Designing a minibinder against CapF

The target is a bacterial protein containing the C-terminal domain of CapF, a capsular polysaccharide assembling protein. Its binding site combines a beta strand available for backbone pairing, a neighbouring hydrophobic surface, and a rim formed by loops and a short helix.

Target sequence: MRGNKPMKSVVEWISPKQDERGSVWEPLSAERLQDQRNVHIVMTEPGKIRGNHFHREGVETIAVYGPALVRIREGESIADIVIPDGRVLRLIIPPGVSHAIKNTGVRPNLLVAFNTTRHDPQVPDTVRDILLRD

Starting minibinder, 63 residues: MSDDDDDLDFDPDNPDDPAFERFAYRLFRRLGISVQVEMTGADSELLAQAAATLSAQVGRLRR

All structures and outcomes here are computed, and none has been tested by experiment.

In the starting model, binder residues S34, Q36 and E38 form backbone hydrogen bonds along the target strand from R37 to M43. The binder's second and third helices cover target side chains including V39, I41, M43 and F114. Each trial makes replacements in the current lead, the best design so far, and is judged against it.

Trial 1. Problem: What do F28Y in the second helix and A42P in a loop do to the starting design? Solution: They are predicted to destabilize the complex severely. Binder F28 rests against target V39 and F114, while A42 only grazes target M43. The variant cannot be placed reliably, so a buried hydroxyl and a proline-stiffened loop are both possible causes.

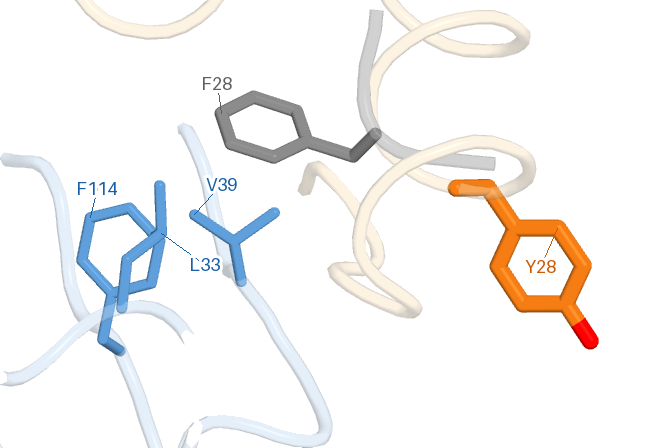
F28Y overlaid on the earlier pose, with the old side chain gray, the new one orange, and target L33, V39 and F114 blue. Only one of the repeated predictions is pictured each time, with dashes for its possible hydrogen bonds; some don't hold up in repeat predictions, and the text doesn't count them.

Trial 2. Problem: How do T40D in a loop and T53N in the third helix fare? Solution: The pair is predicted to be tolerated, without gain, and is not kept. Binder D40 turns a hydrogen bond with target R50 into a salt bridge, but gives up target E45 and a side-chain bond to the M43 backbone. Binder N53 trades target P27 for V24 and a hydrogen bond to the W25 backbone. These exchanges may cancel.

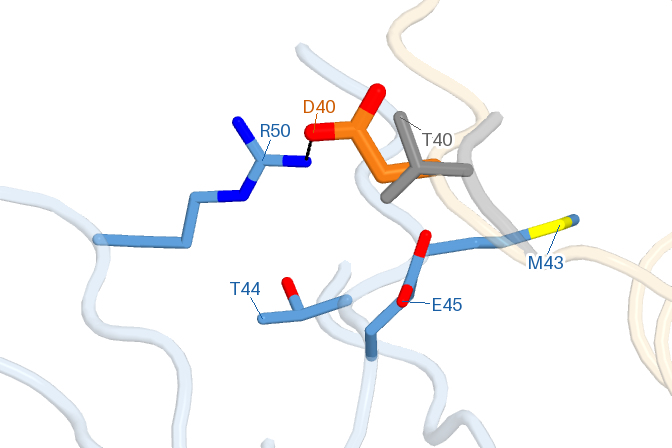
T40D beside target M43, T44, E45 and R50.

Trial 3. Problem: What if T53N comes with Q49E, in the same helix? Solution: This variant is expected to be a weaker binder. Binder E49 keeps the glutamine's hydrogen bond to the target S23 backbone. Binder N53 bonds to the backbone of target S23 and W25, but loses the threonine's packing against W25 and P27. Reduced nonpolar contact or the added charge could be responsible.

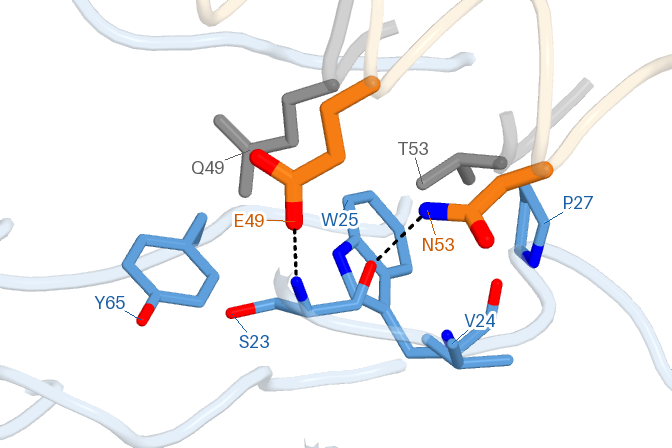
T53N and Q49E near target S23, V24, W25 and P27.

Trial 4. Problem: What follows from L8Y in a loop and L54W in the third helix? Solution: The prediction is highly damaging, with no dependable binding arrangement. Binder L8 has no lasting target contact, whereas L54 sits against target I41 and V112. Tryptophan may be too large for that space.

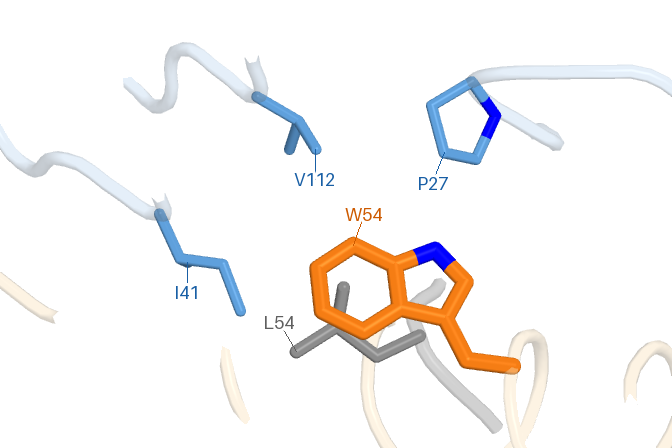
L54W with target P27, I41 and V112.

Trial 5. Problem: How does the complex respond to I33N, just before the binder strand, and L46V in the third helix? Solution: Strong destabilization is predicted, and the binder's position becomes uncertain. Binder I33 lies against target L33 and the stretch from Q36 to V39, and binder L46 meets target M43, P108 and N109. A polar amide and a shorter side chain plausibly weaken hydrophobic contact at both ends of the strand.

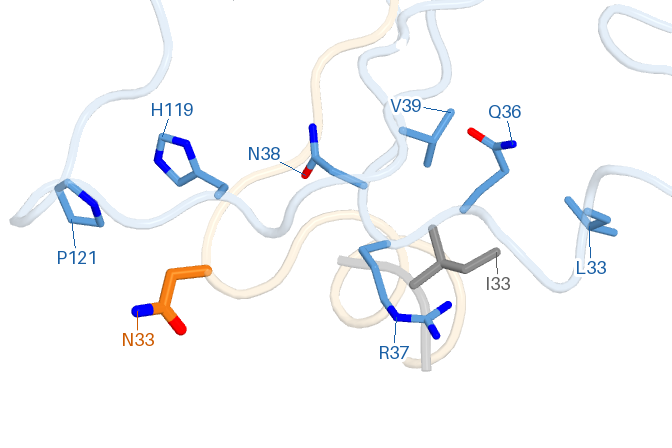
I33N overlaid on the earlier pose, near target L33 and Q36 to V39.

Trial 6. Problem: What about L8K in a loop with V35F in the strand? Solution: A much weaker binder is expected. Binder V35 touches target V39, while position 8 has no steady partner. No reliable complex emerges, perhaps because a phenyl ring crowds a place suited to compact, strand-favoring valine.

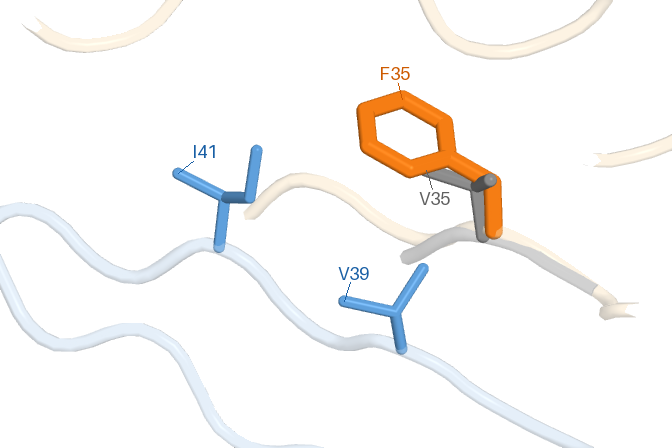
V35F beside target V39 and I41.

Trial 7. Problem: What is the effect of E38D in the strand and L61Y late in the third helix? Solution: They are predicted to stabilize the complex, and both enter the current lead. Binder D38 keeps the backbone pairing and the salt bridge to target R50, while exchanging contact with target H40 for V42. Neighbouring binder M39 gains target I41, V42 and L110. Binder Y61 loses the leucine's contact with target L33 and has no steady partner here. A closer fit around the shorter acid may explain the gain, though neither replacement is tested alone.

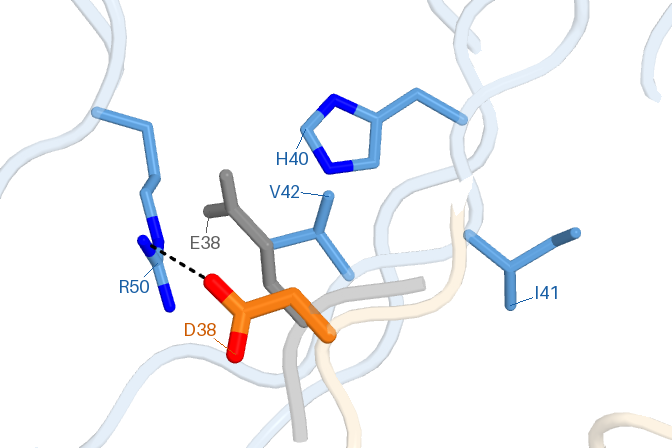
E38D with target H40, I41, V42 and R50.

Trial 8. Problem: How does this lead take D38A together with L46V? Solution: The pair is predicted to be damaging. Binder A38 preserves the backbone pairing but cannot form the salt bridge to target R50, and binder V46 scarcely reaches target M43 and P108. Both losses probably contribute.

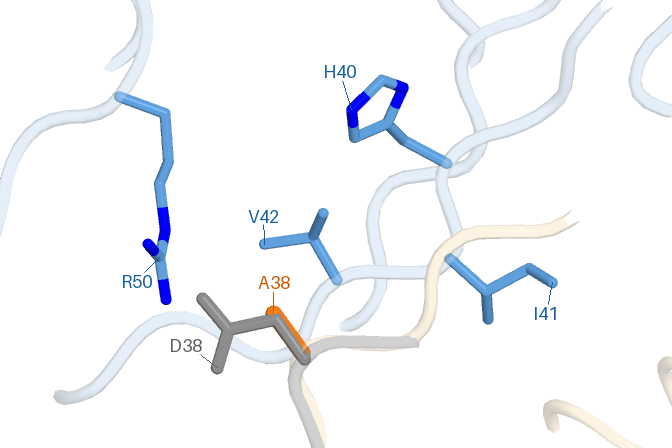
D38A with target H40, I41, V42 and R50.

Trial 9. Problem: What happens with F28W in the second helix and V35H in the strand? Solution: The variant is expected to be a far weaker binder and has no trustworthy placement. Both original residues touch target V39, and binder F28 also meets target F114. As in trials 1 and 6, larger side chains may not fit around this nonpolar patch.

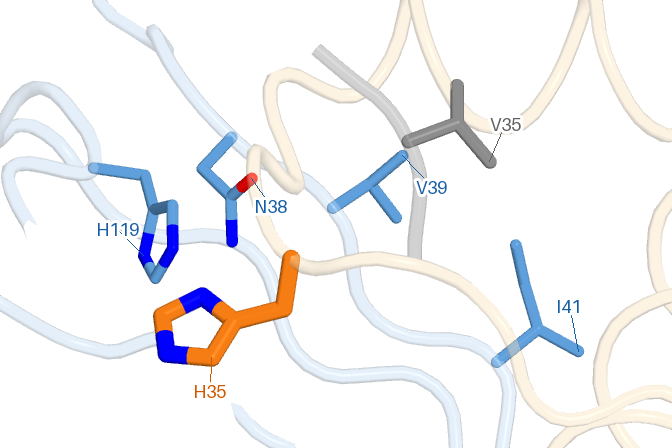
V35H overlaid on the earlier pose, near target N38, V39, I41 and H119.

Trial 10. Problem: What do L31W in the second helix and L46M in the third bring? Solution: They are predicted to destabilize the complex greatly. In the lead, binder L31 touches target L33, and binder L46 touches target M43 and P108. Tryptophan adds bulk and methionine adds flexibility, but without a reliable model of the complex the cause stays open.

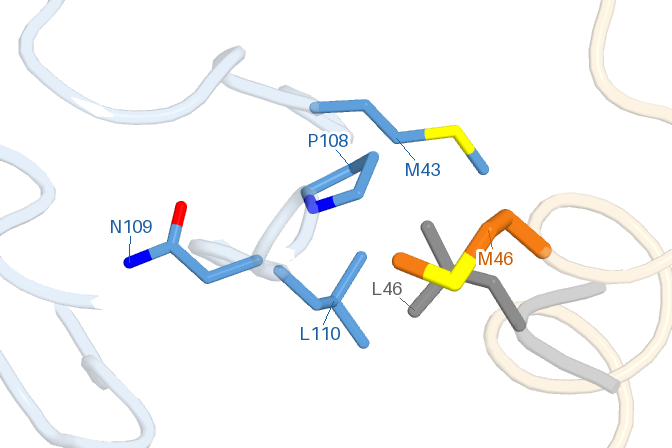
L46M near target M43, P108, N109 and L110.

Trial 11. Problem: How do L46Y and Q57V, both in the third helix, compare with the lead? Solution: A weaker binder is expected. Binder Y46 adds target N109 and L110, including a hydrogen bond to the L110 backbone. Binder V57 still touches target P27 and L28, but loses target L33, F114 and the hydrogen bond to the L28 backbone. Valine's short reach may outweigh anything the tyrosine adds.

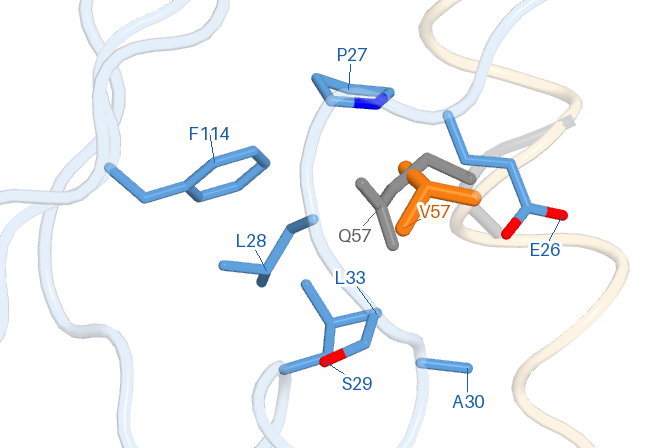
Q57V among target P27, L28, L33 and F114.

Trial 12. Problem: What results from I33D before the strand and Q57M in the third helix? Solution: The combination is predicted to be very damaging, leaving no dependable complex. Aspartate puts a charge where isoleucine meets target L33 and V39, and methionine cannot repeat glutamine's bond to the target L28 backbone. Trial 5 also points to polarity at binder position 33, although neither trial isolates it.

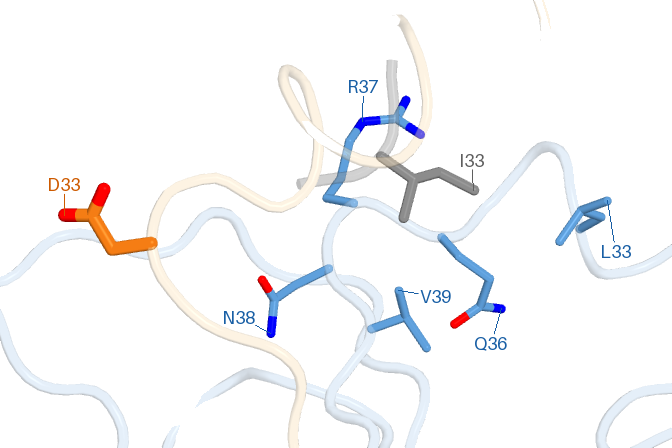
I33D overlaid on the earlier pose, beside target L33 and Q36 to V39.

Trial 13. Problem: What changes with F20W in the second helix and S34G in the strand? Solution: Marked destabilization is predicted. Binder W20 loses the phenylalanine's contact with target I41. Binder G34 retains backbone pairing, but lacks the hydroxyl that bonds to target N38 and the R37 backbone. Binder Q36 also loses its bond to target N38, and glycine's flexibility may loosen the strand further.

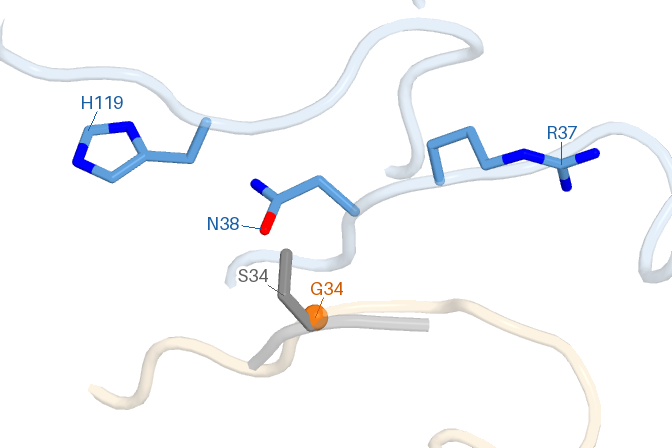
S34G beside target R37, N38 and H119.

Trial 14. Problem: How do P12Y in a loop and Q57L in the third helix fare? Solution: They are predicted to be advantageous, and both join the current lead. Binder Y12 touches target R21, as proline does. Binder L57 gives up a hydrogen bond, but keeps target P27, L28, L33 and F114 and adds A30. Elsewhere, binder Q49 and A52 gain contacts, while binder L31 and I33 release target L33. Leucine seems to suit this nonpolar patch, with the reach that valine lacks, but the tyrosine may share the credit.

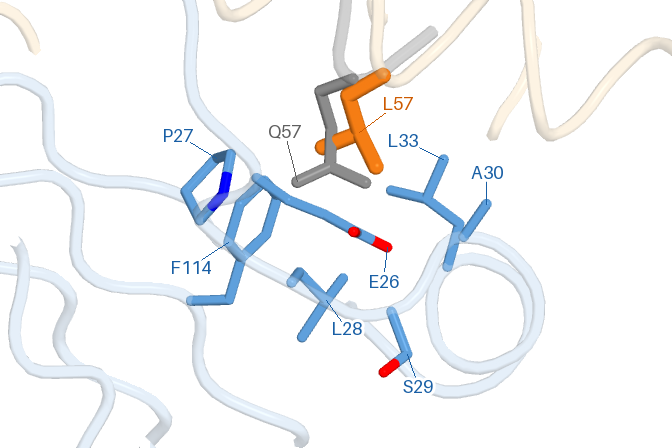
Q57L among target P27, L28, A30, L33 and F114.

Trial 15. Problem: What do two charged replacements in the third helix, L46E and A48R, do? Solution: The result is expected to be a much weaker binder. Binder L46 rests on target M43 and A48 brushes target R21, but neither new residue holds a contact. The binder shifts, and its I33 and S34 lose interactions with target R37. A charge beside nonpolar target M43 is a plausible cause.

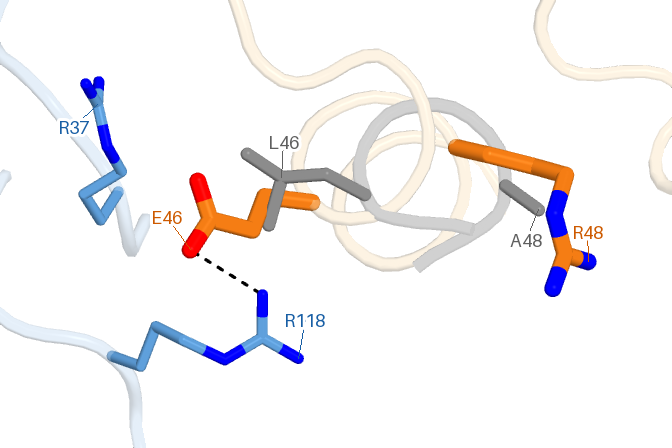
L46E and A48R, with the old binder overlaid on the new pose and target R37 and R118 drawn.

Trial 16. Problem: What if the loop reverts through Y12P while the third helix takes T53P? Solution: This is predicted to destabilize the complex sharply. Binder position 12 loses target R21. Binder P53 still touches target W25, but loses target P27 and the hydrogen bond to the W25 backbone. Since earlier leads carry P12, the likelier cause is P53, as proline interrupts a helix's hydrogen bonding.

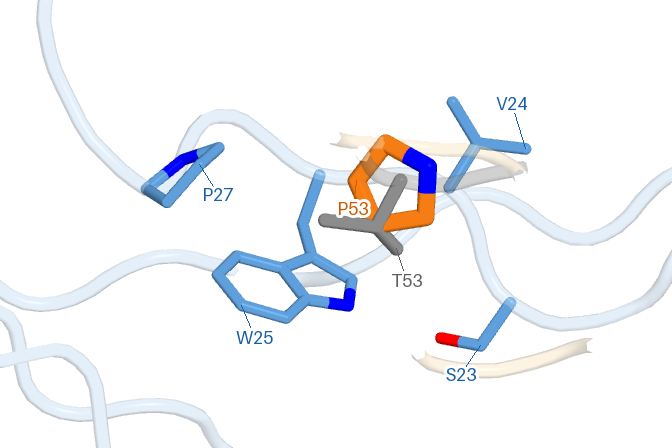
T53P near target S23, V24, W25 and P27.

Trial 17. Problem: What comes of V37Y in the strand and A48W in the third helix? Solution: They are predicted to be severely damaging. The small original residues lightly touch target I41 and R21, respectively, and neither aromatic finds a steady partner. Binder Y12, Q36 and Q49 also lose interactions, suggesting that the added bulk disturbs the surrounding fit.

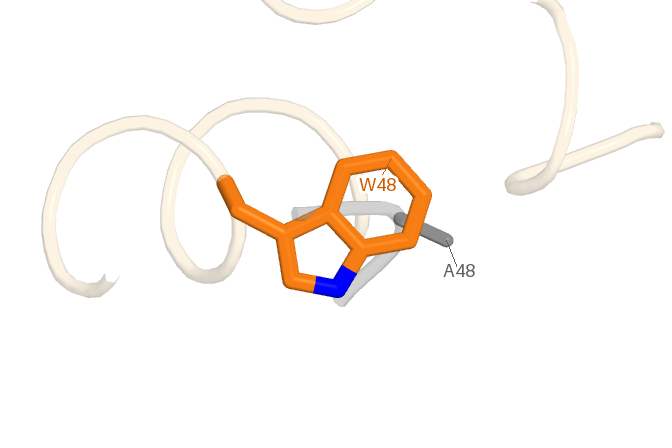
A48W, with the old binder overlaid on the new pose and no target residue near enough to draw.

Trial 18. Problem: How does the lead respond to T40V in a loop and A48T in the third helix? Solution: The pair is predicted to be tolerated, with no real change, and the lead stays. Binder position 40 only skims target M43 either way. Binder T48 meets target R21 more fully, while binder Q36 loses a hydrogen bond to target H40. Both replaced positions appear to accept modest changes.

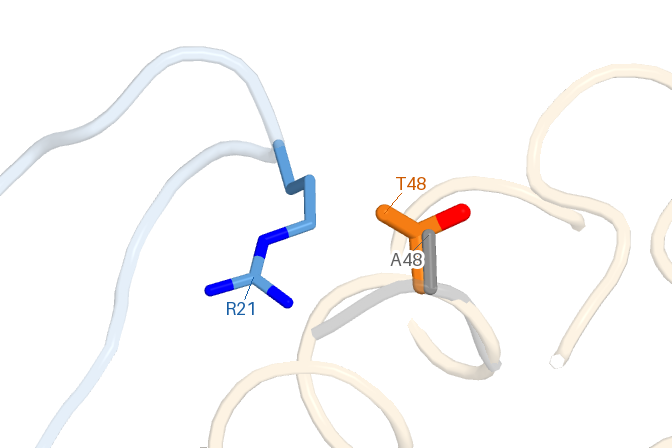
A48T beside target R21.

The best design overall comes from trial 14 and carries P12Y, E38D, Q57L and L61Y. It is expected to be a much stronger binder than the starting design, and its interface is modelled with confidence.

Final sequence: MSDDDDDLDFDYDNPDDPAFERFAYRLFRRLGISVQVDMTGADSELLAQAAATLSALVGRYRR

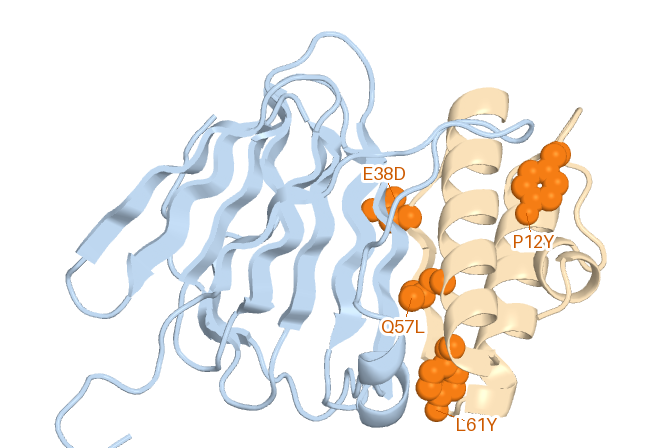
The final complex, with the target pale blue, the binder pale orange and the side chains that differ from the start as orange spheres.

The predictions favor a binder strand paired with the target from R37 to M43, supported by polar side chains. Binder S34 bonds to target R37 and N38, binder Q36 bonds to target H40 and H119, and an acid at binder position 38, aspartate in the best design, pairs with target R50.

Beside the strand, they favor closely fitted hydrophobic residues: binder F28, I33 and V35 around target V39, binder F20 and L54 on target I41, and binder M39 and L46 on target M43. Along the rim, binder T53 meets target W25 and P27, and leucine at binder position 57 spans target P27 to F114. Binder Y12 reaches target R21, and binder Y61 lies against the short target helix, though their separate contributions are unknown.

Because replacements come in pairs, the cautions are inferences. The predictions favor avoiding extra bulk at binder positions 20, 28, 31, 35, 37 and 54, large residues at 48, polarity at 33, charge at 46, shortening to valine at 46 or 57, glycine at 34, and proline within the third helix.